Side-chain changes in a minibinder against a HIT family protein

Our target is a HIT family protein from Hyphomonas.

Target sequence: MKPEPDVTRDEISRLIEASGLMRRLARFDPHWVGSTYLGLHDDFSDIDICCSFAPSLEATRTDVEAACGVFGDYDLTDEIYGGQPSRIVRFRMGGIPVEVWGRAHPVHEHEFYRFTQVEQRLLALHGPDLREDVVRRRRGGADTETAFVRALGFDAPPHVFLLDQFDKDDSALRDLREAGPSA

Starting binder: MELDESKADGWQRAIYEFIVKLHNEGKISEEEYEEFIDTLAAFVAGESDGEDFRKMRAELKRLPGYRYWMMQR

Structure prediction before any mutation:
């Protein structure tokens, strides 16, 4: 088991900035999300970006290709995901895989954006003990969402559980761990 | 290699079910199916250090419907 990933969050942040990716995607409201954003990643993680492809996937296809097609191994796939038309753009930056995911509706409504926001708040409220537990669970094979929910002591469907926390205040999120699963 | 269901967590079972679903739908080859199952089974049995499993999961994330499938589990 590797103790640390080869590429740090700060190095990934500098790579994103140097690439101009977020400027190229600016019209699509791009947000860095996922395990690399949270600093929980391993060497198999990709860089994840959420975008809003308004007004539609079809209307934005050419502009997305212009923004991302300059990167290596570019691929764009439109598919139904969660019952909704969704786009996944894949390419590589500095040898690191990148996934740009989006739908036509605003990013703040996207599940992946919402998971990341809840996870970031949980890390801030529960401190390094939660972070260490989540990293340990991810190294043991869990995805990020599962790792958080199990680290808090719950045996719930992880994605539904985390989405249910999005609108809760900091007091409620802090109490999740203090209350424990048996309460 | 056979999956030991008595050792599998719910999220590992969800991954297993996804692999089976894709195979039944003809979306992965028999060789891909066998490799995915062998990797998952070895991981669940504690016979691997997890690196091969995490690599396999990264590959699964790129397949149709993986994110949706897991979000319902």
């Amino acid at each position: 088991m590797k103790p640390e990933p080869d590429v740090t969050r700060d190095e990934i942040s500098r790579l994103i900035e140097a690439s101009g990716l977020m400027r190229r995607l600016a019209r699509f409201d791009p947000h860095w999300v996922g395990s690399t954003y949270l600093g929980l990643h391993d060497d198999f993680s990709d860089i994840d970006i959420c975008c809003s492809f308004a007004p539609s996937l079809e209307a934005t296809r050419t502009d997305v290709e212009a923004a991302c097609g300059v990167f290596g191994d570019y691929d764009l796939t439109d598919e139904i995901y969660g019952g909704q038309p969704s786009r996944i753009v894949r390419f590589r930056m500095g040898g690191i895989p990148v996934e740009v995911w989006g739908r036509a509706h605003p990013v703040h409504e996207h599940e992946f954006y919402r998971f990341t926001q809840v996870e970031q708040r949980l890390l801030a409220l529960h401190g390094p003990d939660l972070r260490e537990d989540v990293v340990r669970r991810r190294r043991g094979g869990a995805d990020t969402e599962t790792a958080f929910v199990r680290a808090l002591g719950f045996d719930a469907p992880p994605h539904v559980f985390l989405l249910d926390q999005f609108d809760k205040d900091d007091s409620a999120l802090r109490d999740l761990r203090e209350a424990g699963p048996s309460a | 290699m056979e999956l030991d269901e008595s050792k599998a967590d719910g999220w590992q079972r969800a991954i297993y079910e996804f692999i089976v679903k894709l195979h039944n739908e003809g979306k992965i080859s028999e060789e891909e199916y066998e490799e995915f199952i062998d990797t998952l089974a070895a991981f669940v049995a504690g016979e691997s250090d997890g690196e091969d499993f995490r690599k396999m999961r990264a590959e699964l994330k790129r397949l149709p419907g993986y994110r949706y499938w897991m979000m319902q589990r």

Nothing here has been measured at the bench; every structure and every effect on binding is a computed prediction.

We begin in the binder's first helix, changing Trp11 to Tyr. The tryptophan rests against the target's Gly141, Ala142 and Thr146. Owing to this change, the complex is predicted to strengthen, and the variant becomes our baseline, the design that the next change has to beat. The tyrosine lies against the target's Ala142 and Asp143 and hydrogen bonds to the backbone of Gly141 and Asp143. A less bulky side chain may settle more easily against this target loop.

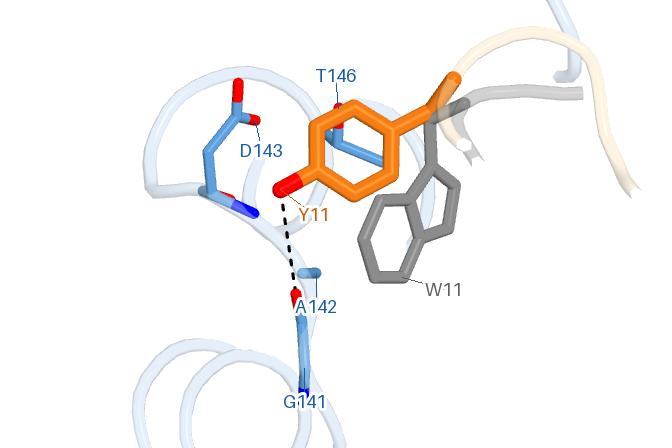
Trp11 to Tyr, with the old side chain in gray, the new one in orange, and the target's Gly141, Ala142, Asp143 and Thr146 in blue. The close-ups each come from a single predicted structure, whose polar contacts are dashed; the text counts only contacts that most of the models share.

Next, at the binder's C-terminus, we change Arg73 to His. The arginine only grazes the target's Pro157, Pro158 and His159. With histidine in place, predicted binding is about the same as for the baseline, so we keep Arg73. The histidine just brushes the target's Pro158, and probably neither residue is engaged enough to matter.

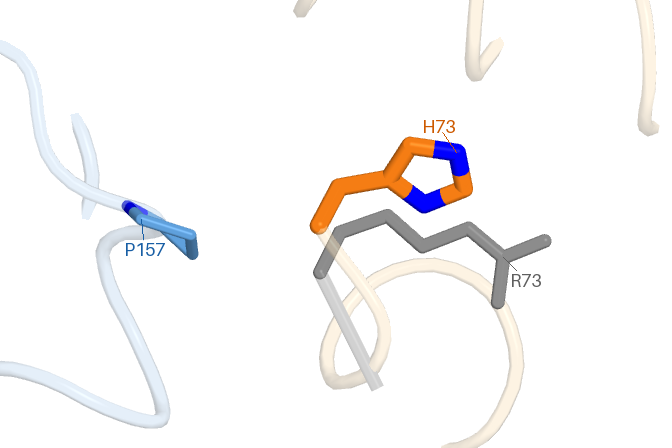
Arg73 to His, shown with the target's Pro157.

In the third helix, we change Arg54 to Lys. The arginine forms a salt bridge with the target's Asp42, leans on Phe44 and Arg139, and hydrogen bonds to the backbone of Arg139. Lysine may leave the binder about as potent as the baseline, according to the prediction, and Arg54 stays. The lysine loses the salt bridge, but keeps the hydrogen bond and sits against the target's Phe44 and Gly141. Another long, positive side chain apparently does much the same job.

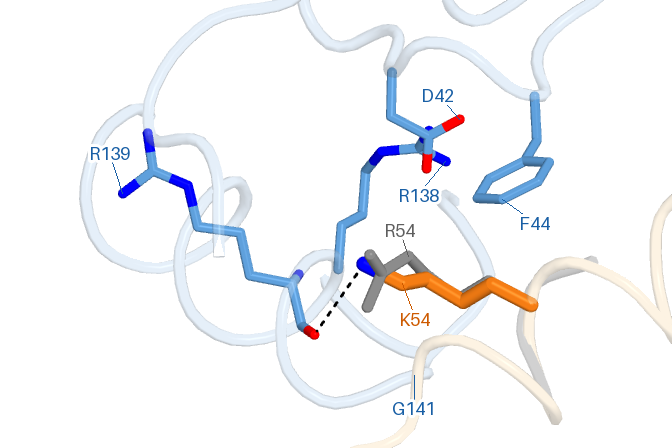
Arg54 to Lys, among the target's Asp42, Phe44, Arg138, Arg139 and Gly141.

Over in the fourth helix, we change Met71 to Asn. The methionine nestles among the target's Glu111, Phe112, Phe115 and His159. If we introduce asparagine, what we expect to see is looser binding, so we retain Met71. The asparagine hardly reaches the target's Glu111, Phe115 and His159, and elsewhere the binder's Tyr11 loses its hydrogen bonds to the target backbone. A short, polar amide is likely a poor substitute for a long, greasy chain on this largely aromatic patch.

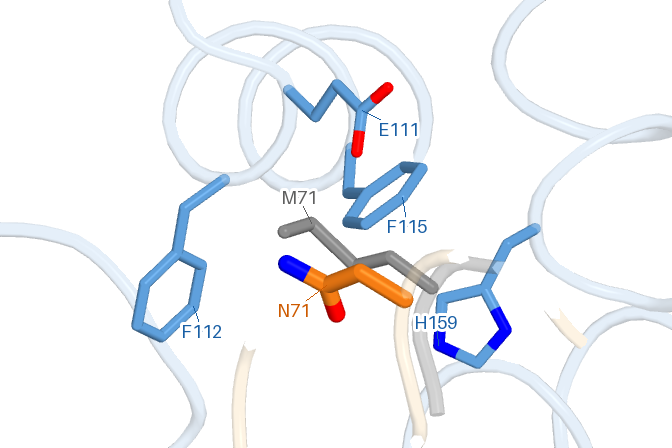
Met71 to Asn, beside the target's Glu111, Phe112, Phe115 and His159.

Back in the first helix, we change Tyr11 to Met. The tyrosine, remember, touches the target's Ala142 and Asp143 and hydrogen bonds to that loop's backbone. For the binder in complex with the target, this is computed to be an affinity-enhancing change, and Met11 joins the baseline. Methionine still lies against Ala142 and Asp143, but without the hydrogen bonds. Since the ranking rises from tryptophan to tyrosine to methionine, a slim, adaptable shape seems to count for more here than those bonds do.

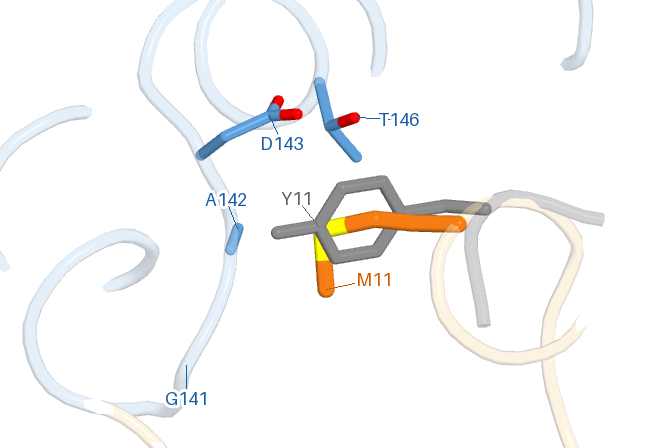
Tyr11 to Met, beside the target's Gly141, Ala142, Asp143 and Thr146.

In the loop between the binder's third and fourth helices, we change Pro64 to Phe. The proline makes only glancing contact with the target's Tyr81. Owing to this change, the modelled complex weakens greatly, and we keep Pro64. The phenylalanine merely skims the target's Tyr81 and Arg90, yet the whole binder shifts position. Backbone hydrogen bonds from the binder's Lys61 to the target's Arg90, and from the binder's Gly65 to the target's Tyr81, disappear. Lys61 finds new salt bridges with the target's Asp48 and Glu99, but they evidently do not compensate. Proline's rigid ring may hold the loop in the shape this interface needs.

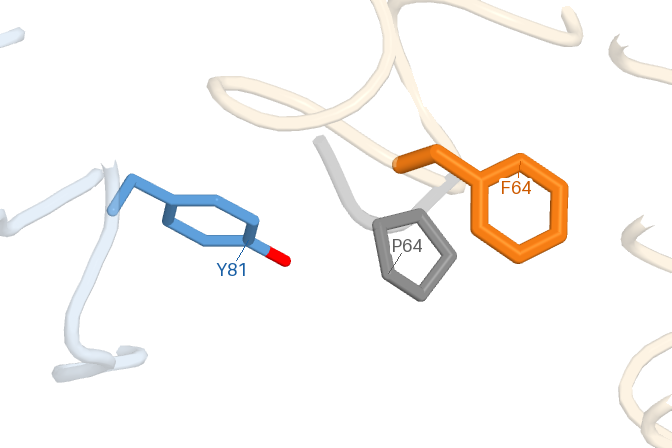
Pro64 to Phe, shown with the target's Tyr81.

Our next step changes Met56 to Ala in the third helix, where the methionine has no lasting contact with the target. With alanine in place, computed binding roughly matches the baseline, which keeps Met56. The alanine does not engage the target either, which is presumably why trimming this side chain matters so little.

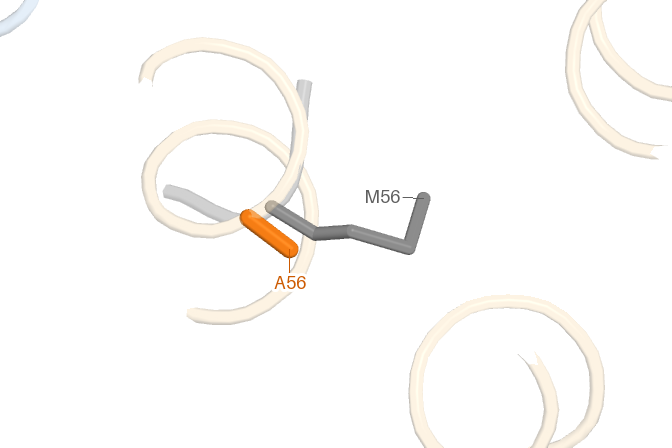
Met56 to Ala, with no target residue near enough to be drawn.

Now we change Tyr68 to Ile in the fourth helix. The tyrosine sits against the target's Tyr81, Ser86, Ile88, Trp101 and His110, and hydrogen bonds to His110. The prediction is that isoleucine may render the binder less potent than the baseline, so Tyr68 remains. Isoleucine holds on to only the target's Tyr81 and Trp101. It has neither the ring's reach nor a hydroxyl, and either loss could contribute.

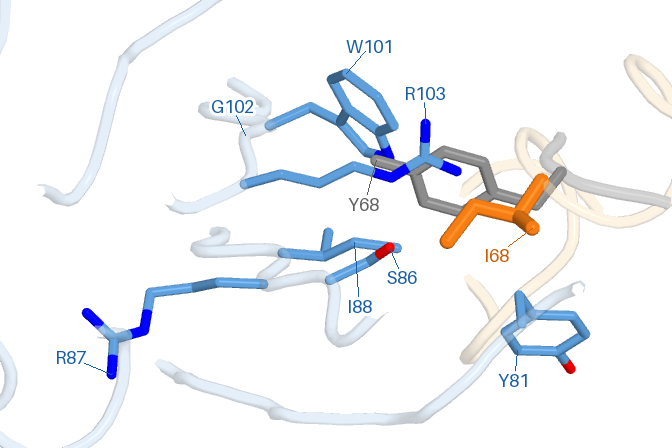
Tyr68 to Ile, among target residues including Tyr81, Ser86, Ile88 and Trp101.

In the third helix, we reverse a charge by changing Lys55 to Glu. The lysine lies against the target's Phe44. If we introduce glutamate, what we see in the prediction is steady binding, and the baseline keeps Lys55. Glutamate rests on the same ring, which suggests that this contact uses the side chain's carbon stem and cares little about the charge at its tip.

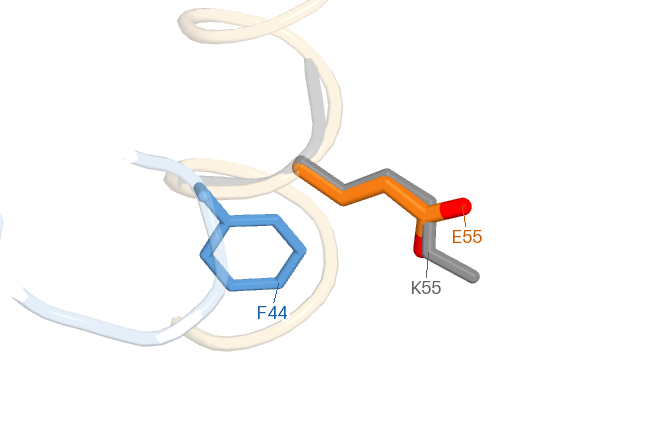
Lys55 to Glu, beside the target's Phe44.

One position earlier, we change Arg54 to Asp. In the current baseline, the arginine contacts the target's Phe44 and hydrogen bonds to the backbone of Arg139. This variant is predicted to reduce affinity sharply, so we leave it behind. Aspartate still touches Phe44, but loses the hydrogen bond and puts a negative charge near the target's Asp42. The binder's Arg57 also comes away from the target's Asp143, and the binder's Gly65 loses its backbone hydrogen bond to the target's Tyr81. Given that lysine is tolerated here, charge repulsion and shorter reach are the likely causes.

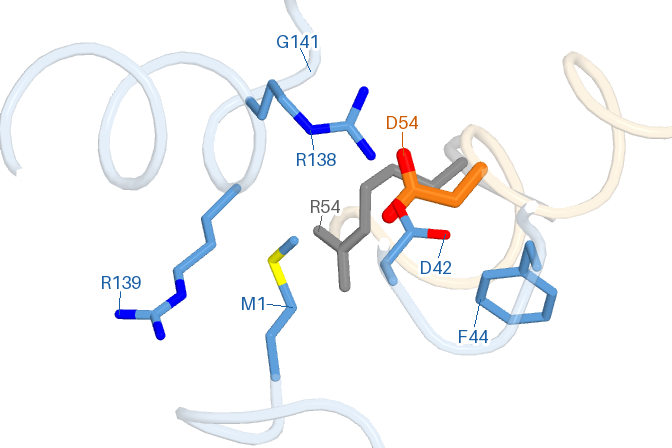
Arg54 to Asp, among target residues including Asp42, Phe44 and Arg139.

Staying on this helix, we change Glu51 to Arg. The glutamate is another residue resting on the target's Phe44. Owing to the arginine, the complex is expected to strengthen, and we carry Arg51 into the baseline. It keeps the Phe44 contact and forms salt bridges with the target's Glu4 and Asp43. The binder's Arg54 now pairs with that same Glu4, although its Met71 slips off the target's Phe112. The gain plausibly comes from offering an acidic surface a positive charge in place of a negative one.

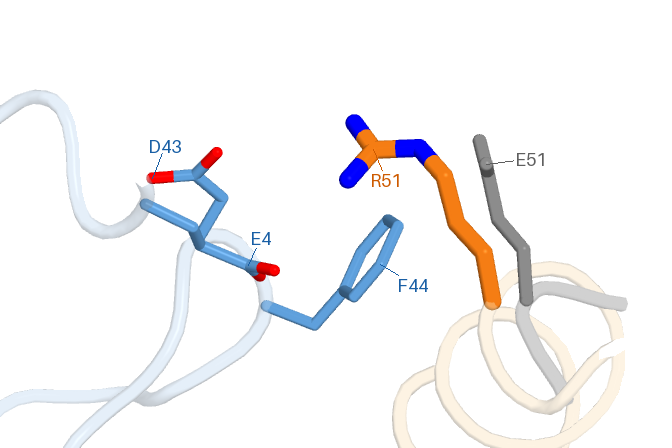
Glu51 to Arg, with the target's Glu4, Asp43 and Phe44.

On this new baseline, we again change Arg73 to His. The terminal arginine now lightly brushes the target's Pro157 and Pro158. With histidine in place, modelled binding is essentially unchanged, and Arg73 stays. This time the histidine has no persistent contact with the target, supporting the idea that the end of the chain contributes little.

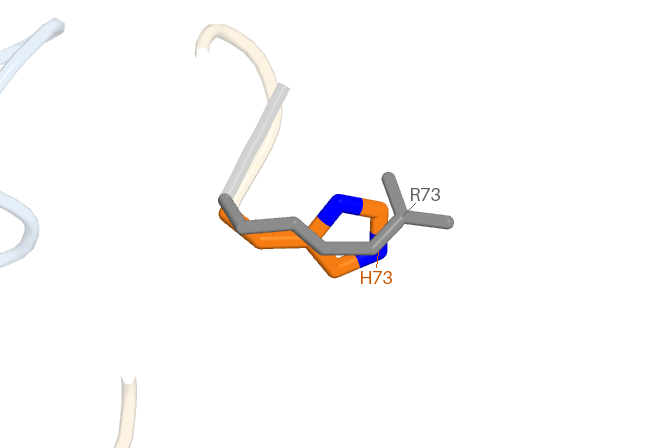
Arg73 to His, with no target residue within drawing range.

Late in the third helix, we change Lys61 to Tyr. The lysine hydrogen bonds through its backbone to the target's Arg90. Tyrosine may make for an equally potent binder, by this prediction, so we stay with Lys61. The ring lies against the target's Asp46, Glu99 and Trp101, and the tyrosine hydrogen bonds to Asp48. However, the bond to Arg90 goes, and the binder's Tyr68 loses touch with the target's Ser86. The gains and losses may simply cancel.

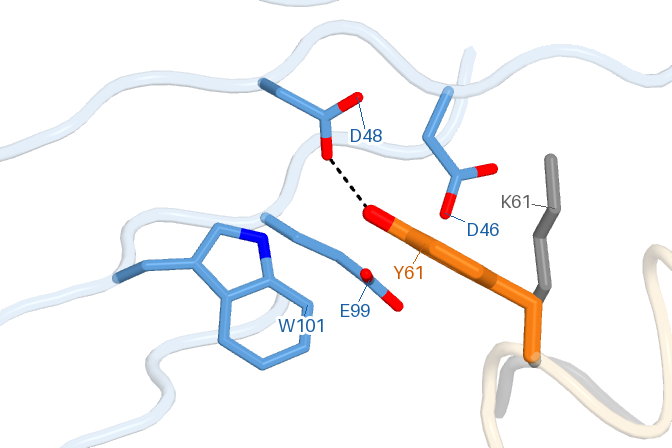
Lys61 to Tyr, among the target's Asp46, Asp48, Glu99 and Trp101.

Toward the other end of that helix, we change Gly50 to Ala. The glycine scarcely meets the target's Arg139. If we introduce alanine, what we expect is tighter binding, and Ala50 enters the baseline. The alanine settles against the target's Gly140. Its methyl group probably fills a small gap, and it may also steady the binder, since alanine favors a helix more than glycine does.

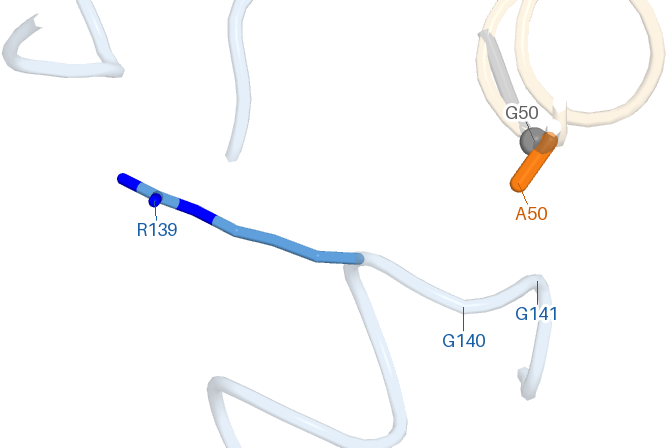
Gly50 to Ala, beside the target's Arg139, Gly140 and Gly141.

We return to the lysine lying against the target's Phe44, and change Lys55 to Met. For the complex, this is computed to be an affinity-neutral change, so Lys55 remains. Methionine touches Phe44 just as lysine and glutamate do, so positive, negative and uncharged side chains all seem to serve.

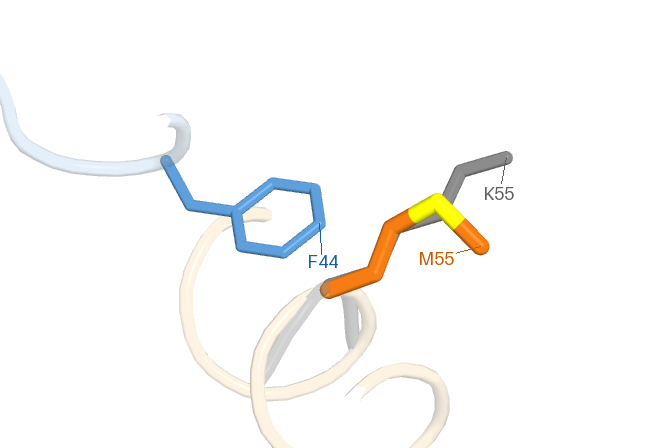
Lys55 to Met, beside the target's Phe44.

The best design overall therefore carries Trp11 to Met, Gly50 to Ala and Glu51 to Arg. Its predicted binding is far better than that of the starting binder, and its interface is modelled with confidence.

Final binder: MELDESKADGMQRAIYEFIVKLHNEGKISEEEYEEFIDTLAAFVAGESDARDFRKMRAELKRLPGYRYWMMQR

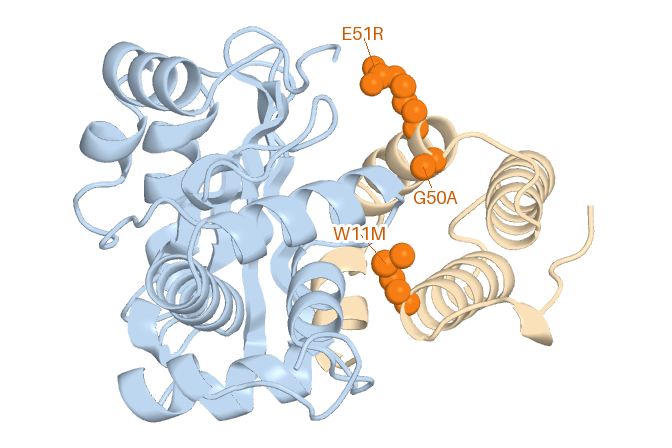
The whole final complex, with the target in pale blue, the binder in pale orange, and the side chains that differ from the start as orange spheres.

So what does this target want from a binder? Around the target's Phe44 and its acidic neighbors, the predictions favor long, positive side chains at binder positions 51 and 54. Along the target loop from Gly140 to Asp143, they favor alanine at binder position 50 and a flexible methionine at 11. On the target's aromatic patches, they favor the binder's Tyr68 against Tyr81 and Trp101, and its Met71 against Phe112, Phe115 and His159. The binder's Arg67 also forms salt bridges with the target's Asp48 and Glu99, though no step tests it.

Binder positions 55, 56, 61 and 73 tolerate the changes tried without any predicted gain. What the predictions advise against is a short, acidic residue at 54, a short, polar one at 71, giving up the tyrosine at 68, and trading the loop's Pro64 for a bulky aromatic ring.